# Changes to a minibinder against a DUF3305 domain-containing protein

The target is a DUF3305 domain-containing protein from Gammaproteobacteria.

Target sequence: MQQLDEHKLLQKDESIWPIAFRLVSEEKQVGRWTTLSWTIEDVVLYDQDRVHEIDESKGSYERLLTLYRDERTDYRFNLSSQDPHLFIVCEEENEQLSPLLITAAQSVASSYMDGDYQVLHIKTPLPVQAWMEAFIGRHGELIEFKRKRCKDKKGRSSGN

Starting binder: QKEFEAFRKNKLSSSTADDLLKRLKRYLKKFFKRSKSGYGYRYSINYFEFVNNIKQIANPLIRRYDKTGDKEYLEELEEFLDRIEAQLR

Co-folded model of the target and the binder:
Amino acid sequence: MQQLDEHKLLQKDESIWPIAFRLVSEEKQVGRWTTLSWTIEDVVLYDQDRVHEIDESKGSYERLLTLYRDERTDYRFNLSSQDPHLFIVCEEENEQLSPLLITAAQSVASSYMDGDYQVLHIKTPLPVQAWMEAFIGRHGELIEFKRKRCKDKKGRSSGN
Amino acid sequence: QKEFEAFRKNKLSSSTADDLLKRLKRYLKKFFKRSKSGYGYRYSINYFEFVNNIKQIANPLIRRYDKTGDKEYLEELEEFLDRIEAQLR
Repeated sequence: MQQLDEHKLLQKDESIWPIAFRLVSEEKQVGRWTTLSWTIEDVVLYDQDRVHEIDESKGSYERLLTLYRDERTDYRFNLSSQDPHLFIVCEEENEQLSPLLITAAQSVASSYMDGDYQVLHIKTPLPVQAWMEAFIGRHGELIEFKRKRCKDKKGRSSGN
Repeated sequence: QKEFEAFRKNKLSSSTADDLLKRLKRYLKKFFKRSKSGYGYRYSINYFEFVNNIKQIANPLIRRYDKTGDKEYLEELEEFLDRIEAQLR
């Protein structure tokens, strides 16, 4: 029996990584009122050897981190920072948050900063950083990945 | 008719709060871009964090005002934004 493509949504591949996390609230005072402050906790990357239970009634979620070729400039900007991050865009309804999407692209995240969305963020795990580098290399390295660099293996400058 | 007038009133008040948030957000966008970015018009994570913190206070105040019509929520929002703006001077 062969594996089918429809099982791919629950597996990591070169452009999709399922990520589990918990959306946690705690009370915060604003003058005489309390409101909720939301954070992301318990980030777990998909691993086919480990099964994670997802219980949305307890604030646990899984969303697909998907990479797109036209977002590579955002990924490079993200990875070049001293603190690479992922964004979790949340909808707010009845003062409760639920996650809409996860993205590594600042341009996507910033488009939700108006209105009824809250954009939370987490540090990009090192395996995800390497995976994003591999994605950029795969789709961008077909052009001129070494023209700016004079380095040891070839040792020759190419310039021009 | 009563319901319609209440709806219009809530809509107007919500729009006013949105206007305050938009003005402050626009001002801070100029500040953070100019002082923090080495990558053109990209935002720092500090800007995302700051805006998100404002929303976590502002959004409940707006929604509670929309549901109750109690202007104390809008007044608290204005005071909050005034404090934020004063800290940025």

All structures and binding outcomes here come from prediction, and none from measurement.

## Step 1: E49D

The binder's E49, in helix 2, packs against and hydrogen-bonds to the target's H121. With aspartate, the design ranks about level with the starting binder, which remains the reference. D49 keeps both interactions, so the shorter acid apparently still reaches the histidine.

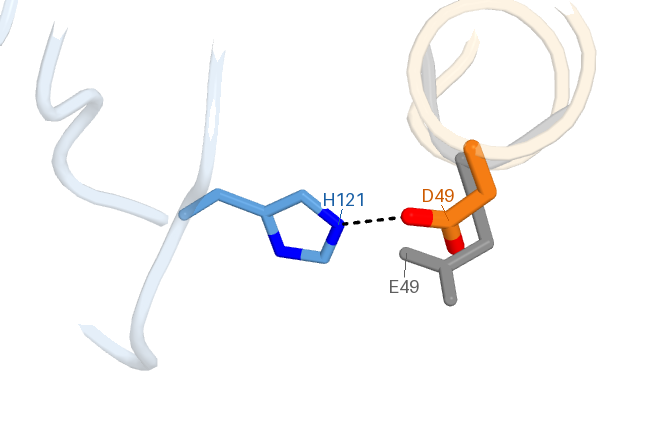
E49D beside H121, with the old side chain in gray, the new one in orange and the target in blue. Only one of the repeated predictions is pictured each time, with dashes for its possible hydrogen bonds; the text goes by what most predictions agree on, which may be fewer bonds.

## Step 2: K25Q

In binder helix 1, K25 only grazes the target's M113 and D114. The modelled interaction is essentially unchanged, and the reference stays. Q25 is just as peripheral, suggesting that the charge contributes little here.

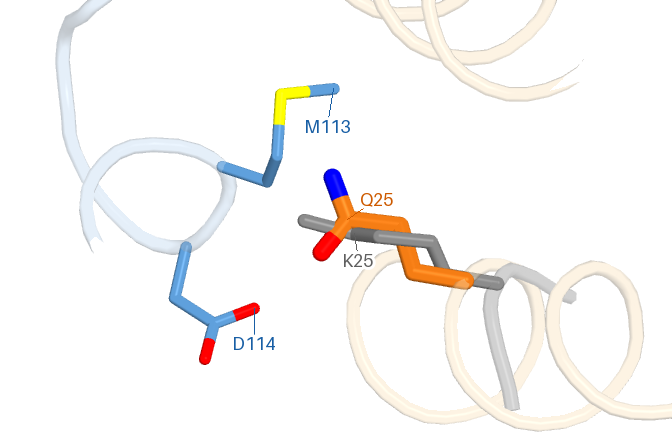
K25Q with the target's M113 and D114.

## Step 3: E76R

E76, in binder helix 3, rests on the target's V30 and W33. The calculation disfavors arginine, and it is dropped. R76 still meets W33 but leaves V30 and lies near the target's R32, where like charges probably repel.

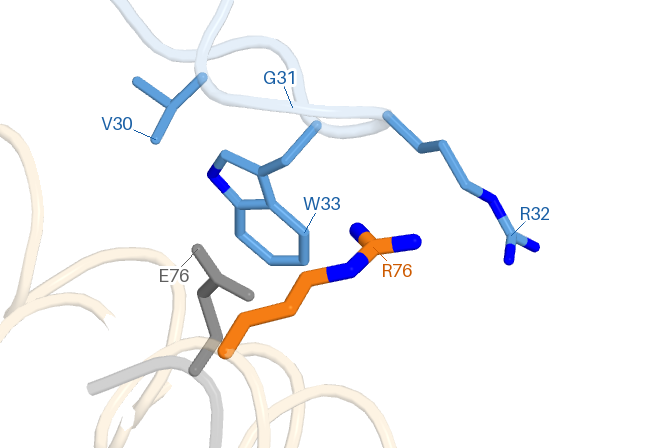
E76R with the target's V30, R32 and W33.

## Step 4: L61A

The binder's L61, in helix 2, brushes the target's W33. Alanine leaves the ranking about where it was and is not adopted. A61 itself packs against W33, so leucine's extra bulk seems unnecessary.

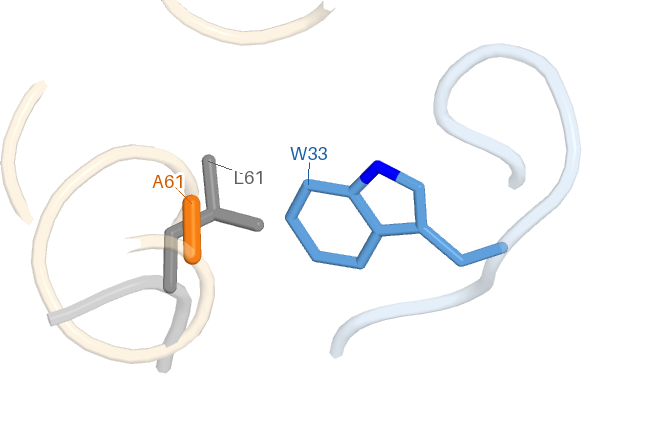
L61A beside the target's W33.

## Step 5: R64E/E72Q/E76R

In binder helix 2, R64 hydrogen-bonds to the backbone of target T34 and forms a salt bridge with E95. From binder helix 3, E72 skims target W33, while E76 covers V30 and W33.

The combination ranks lower and is discarded. No reliable binding arrangement emerges. E76R is already unfavorable alone, and an acid at binder position 64 might repel target E95, but its share is unknown.

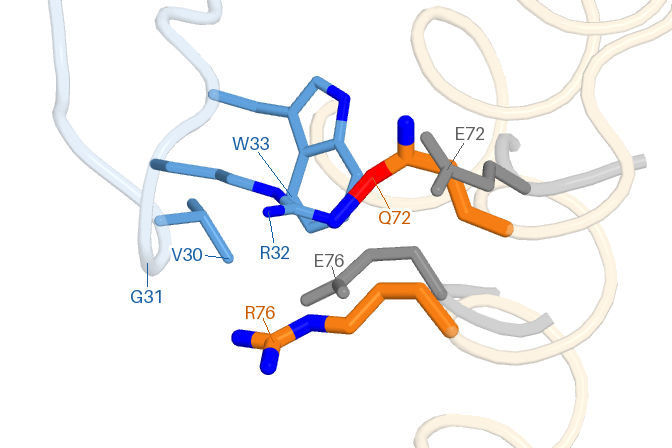
E76R and E72Q near the target's V30, R32 and W33.

## Step 6: R42K/N53P/E72A

R42, in binder helix 2, pairs with the target's D74 and lies against F77 and Q106. The binder's N53 has no persistent partner, and its E72 lightly touches target W33.

These changes are expected to hurt and are not kept. The binder's placement becomes uncertain. Proline may disrupt helix 2 because it lacks a backbone NH, although the change is not tested alone.

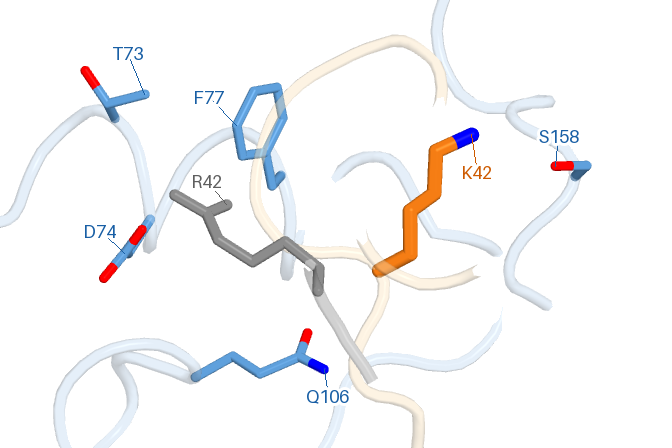
R42K with the target's D74, F77 and Q106.

## Step 7: Y43T/F48T/R64L

All these positions lie in binder helix 2. Y43 packs against target Q106 and S110, with a backbone hydrogen bond to Q106. F48 covers target F87, Q106, A109, S110, M113 and V119, and R64 engages T34 and E95.

The modelled interaction gets much weaker, so the reference stands. The prediction finds no dependable docking position. Removing F48's ring from a largely hydrophobic patch is a plausible cause, but the accompanying losses may matter too.

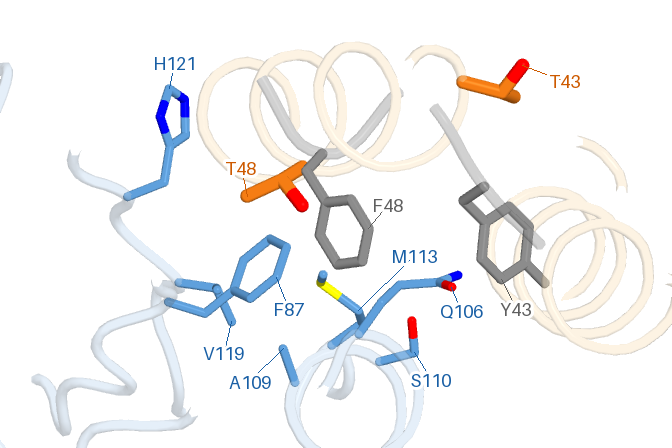
F48T and Y43T with the target's F87, Q106, S110, M113 and V119.

## Step 8: Y39A

Y39 sits in a binder loop and leans on the target's F77. Alanine is expected to make little difference and is not retained. A39 has no lasting target contact, which suggests that the aromatic pairing is dispensable.

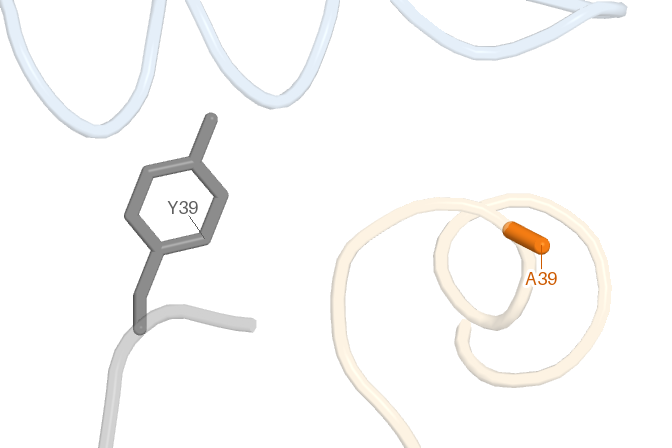
Y39A, with the old binder laid onto the new pose and no target residue close enough to draw.

## Step 9: R42F/Y43F/K55E

In binder helix 2, R42 meets target D74, F77 and Q106, and Y43 meets Q106 and S110. The binder's K55 rests on target M113 and hydrogen-bonds to the backbone of Y112, M113 and Y117.

The design ranks much like the reference, which stays. F42 packs on target T73, D74, F77 and Q106, F43 keeps the backbone bond, and E55 loses lysine's hydrogen bonds. New packing and a salt bridge from binder K29 to target D114 may offset the losses.

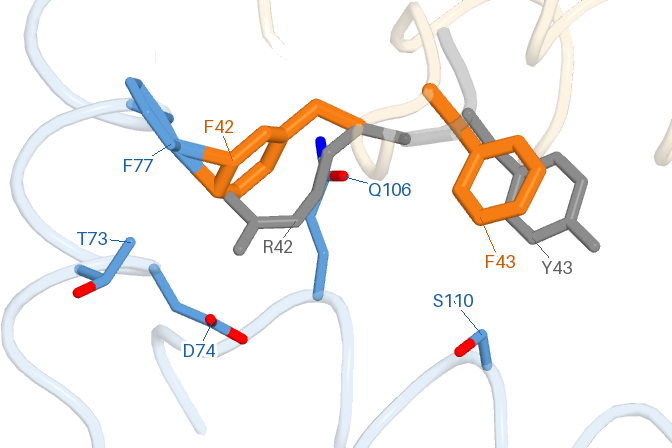
R42F and Y43F with the target's T73, D74, F77, Q106 and S110.

## Step 10: P60K

The binder's P60, within helix 2, packs against the target's T35. Lysine ranks higher, and this design becomes the reference.

The binder shifts, with K60 hydrogen-bonding to the backbone of target T34 and lying against E95. Its long, positive side chain probably suits this polar, acidic spot, and removing proline may also make the helix more regular.

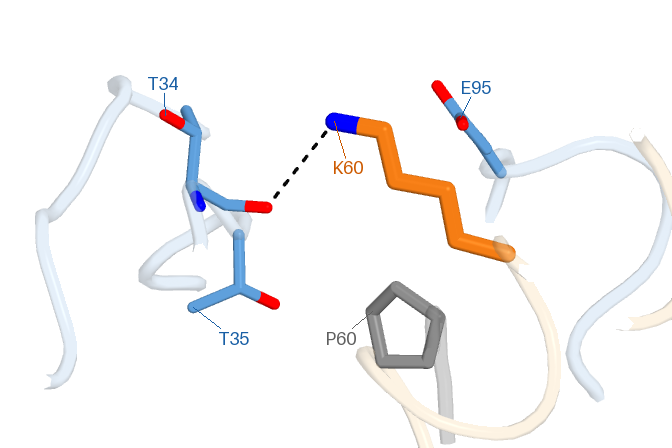
P60K with the target's T34, T35 and E95.

## Step 11: R63V

R63, in binder helix 2, now forms salt bridges with target E92 and E95 and packs against N94 and E95. With valine the modelled interaction weakens, and arginine is retained. V63 hardly reaches E95, so this acidic patch likely needs a long, positively charged partner.

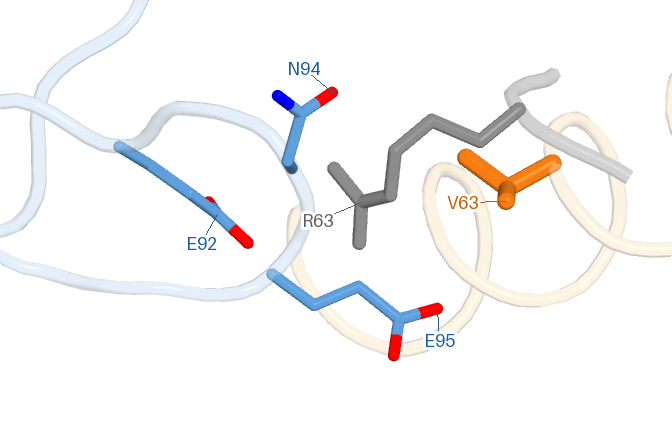
R63V with the target's E92, N94 and E95.

## Step 12: R83W

In binder helix 3, R83 lies against the target's W33. The calculation favors tryptophan, which joins P60K in the reference. W83 spreads across target V30, G31 and W33. Its broad ring probably covers this nonpolar surface better, and the change also removes a positive charge from the neighborhood of target R32.

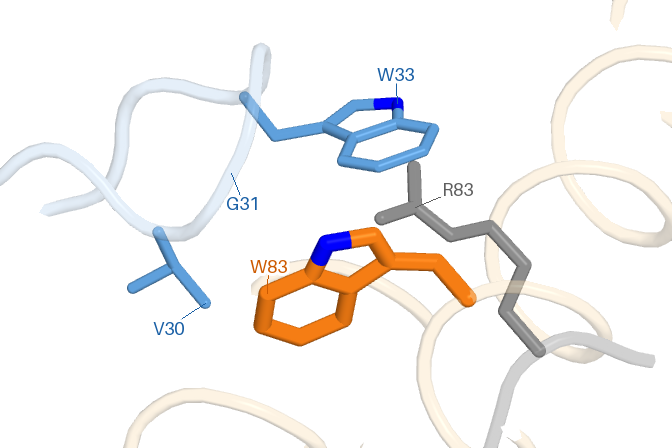
R83W with the target's V30, G31 and W33.

## Step 13: Q56G

Q56, in binder helix 2, hydrogen-bonds to target T35, W38, Q118 and the backbone of L36. Glycine is expected neither to help nor to hurt appreciably, and the reference is unchanged.

G56 makes only glancing contacts, while binder K60 regains a bond to the backbone of target T34. Glutamine's network seems to add little overall, perhaps because burying polar groups costs about as much as their bonds return.

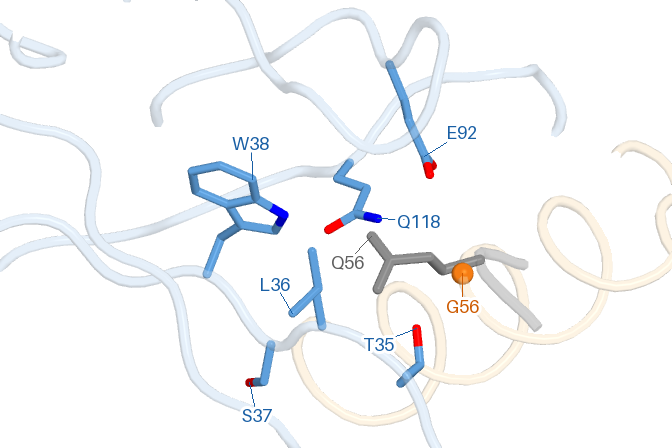
Q56G with the target's T35, L36, W38 and Q118.

## Step 14: F32K/Q56G/F80Y

F32, in binder helix 1, packs on target S110 and M113. Binder Q56 makes the hydrogen bonds just described, and F80, in binder helix 3, touches target W33.

The modelled interaction gets stronger, and the whole set enters the reference. K32 packs along target S111, M113 and D114 and forms a salt bridge with D114, against which binder L28 and K29 also settle. G56 barely engages the target, and Y80 stays on W33. Since Q56G alone is neutral, the new grip on D114 is an appealing explanation, but F32K is not separated from F80Y.

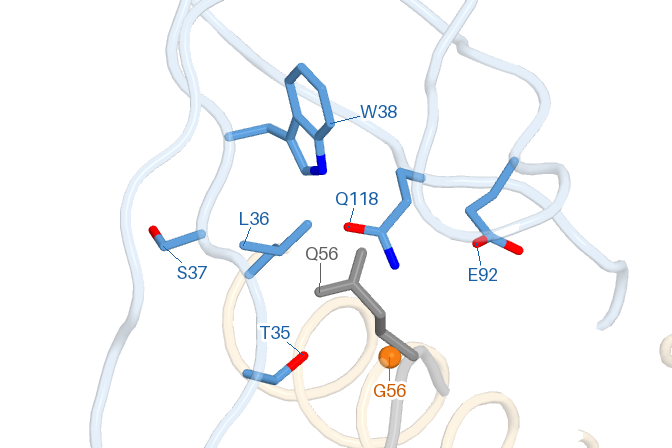
Q56G with the target's T35, L36, W38 and Q118.

## Step 15: I57L/E72K/E79A

I57, in binder helix 2, rests on target V30, W33 and T35. In binder helix 3, E72 has no stable partner, while E79 pairs with target R32 and packs on W33.

This variant ranks far lower and is set aside. L57 and A79 each hold only W33, and K72 remains unengaged. Binder E76 takes over the bridge to target R32, but helix 1 loses packing around D114. Poorer fit at position 57 and a less acidic helix 3 could both contribute.

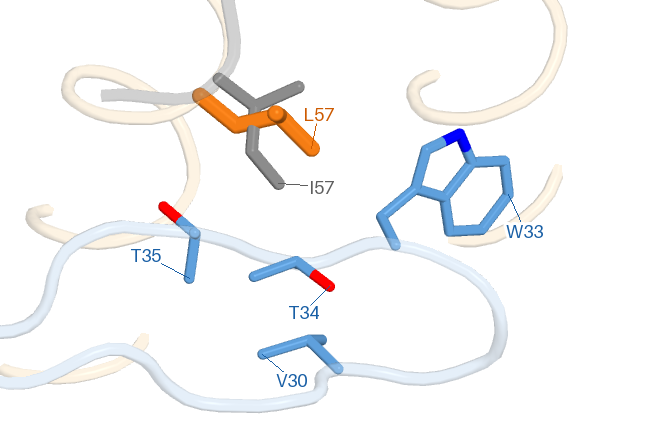
I57L with the target's V30, W33 and T35.

## Step 16: K33A/N53E/R63L

K33, in binder helix 1, makes no consistent target contact. In binder helix 2, N53 touches target V30 and R63 forms a salt bridge with E92.

The calculation disfavors the set, leaving the reference in place. The binder shifts, and A33 stays clear of the target. E53 gains a salt bridge to target K28, while L63 packs on N94 and E95 without pairing with E92. The result agrees with R63V in suggesting that the positive charge matters, though the other changes blur the comparison.

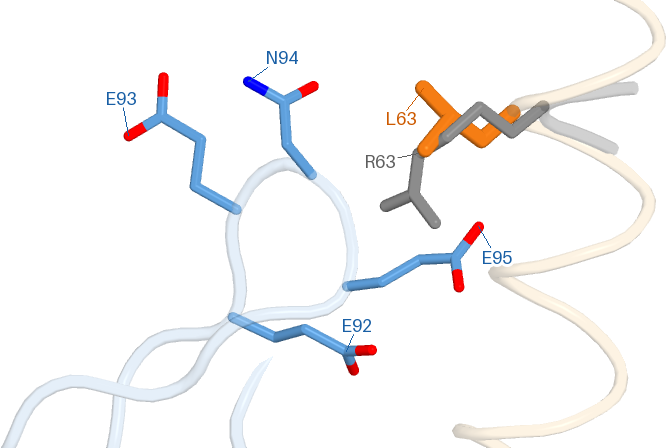
R63L with the target's E92, N94 and E95.

## Step 17: Y41G/I45L/I57L

Along binder helix 2, Y41 packs on target S81, D83 and H85, I45 on H85, F87 and H121, and I57 on V30, W33 and T35.

Together the changes are expected to hurt badly, and none is kept. G41 loses its hold on the target, L45 keeps the same neighbors, and L57 again retains only W33. Lost packing may contribute, but this step cannot apportion the effect.

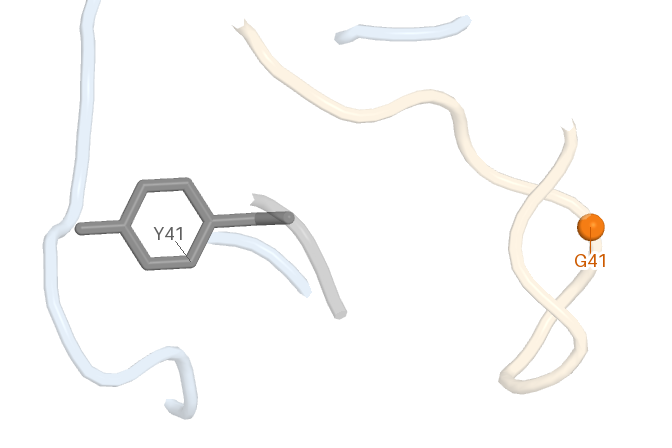
Y41G, with the old binder laid onto the new pose and no target residue close enough to draw.

## Step 18: I45L

Here only the binder's I45, nestled against target H85, F87 and H121, is changed. The design ranks far lower, and isoleucine stays.

L45 touches the same residues, so its own contacts do not explain the drop. Elsewhere, binder L28 and K29 lose target D114, hinting that leucine's different branching alters how the binder sits. This change could account for much of the loss in step 17.

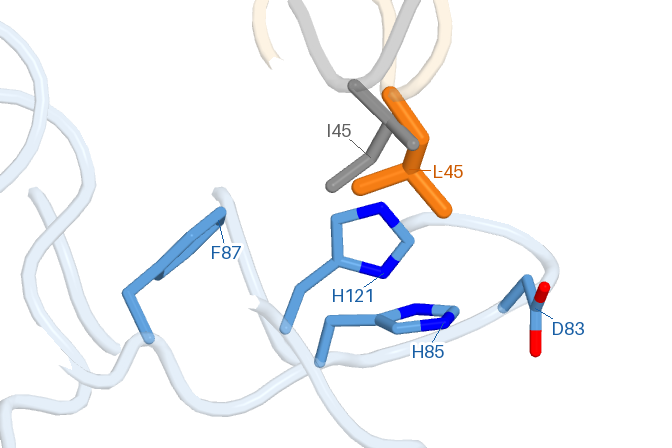
I45L with the target's H85, F87 and H121.

## The resulting design

The best design is the reference from step 14, carrying F32K/Q56G/P60K/F80Y/R83W. It ranks far higher than the starting binder, and its interface is predicted with confidence.

Final binder: QKEFEAFRKNKLSSSTADDLLKRLKRYLKKFKKRSKSGYGYRYSINYFEFVNNIKGIANKLIRRYDKTGDKEYLEELEEYLDWIEAQLR

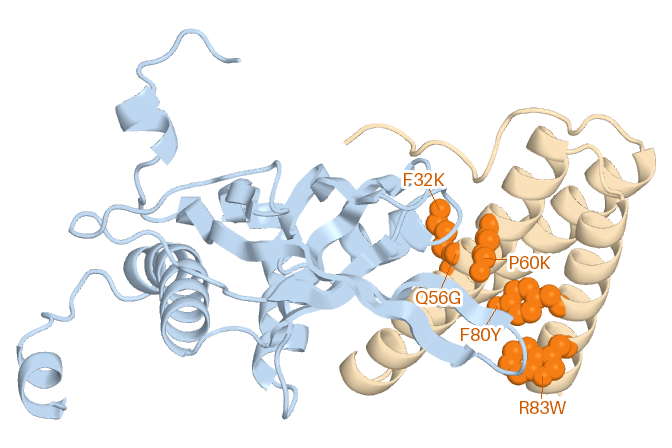
The final complex, with the target in pale blue, the binder in pale orange and side chains that differ from the start as orange spheres.

## What the target wants from a binder

The predictions favor a closely fitted hydrophobic center on binder helix 2. Isoleucine at position 45 suits target H85, F87 and H121, where even leucine is strongly disfavored. The binder's F48, over target F87, M113 and V119, and its I57, over V30, W33 and T35, also look worth keeping, although both are changed only in combinations.

Around target V30 and W33, the calculation favors a broad aromatic side chain at binder position 83. Acids at binder positions 76 and 79 suit the area beside target R32. Long, positive side chains are favored toward the target's acidic residues: binder K60 and R63 near E92 and E95 and, less certainly, binder K32 at D114.

Binder positions 25, 39, 49, 56 and 61 tolerate the replacements tried, so a visible contact is not always an important one. The predictions argue against leucine at binder position 45, arginine at 76 and a nonpolar residue at 63. They also counsel caution with proline inside helix 2 and with stripping its aromatic side chains.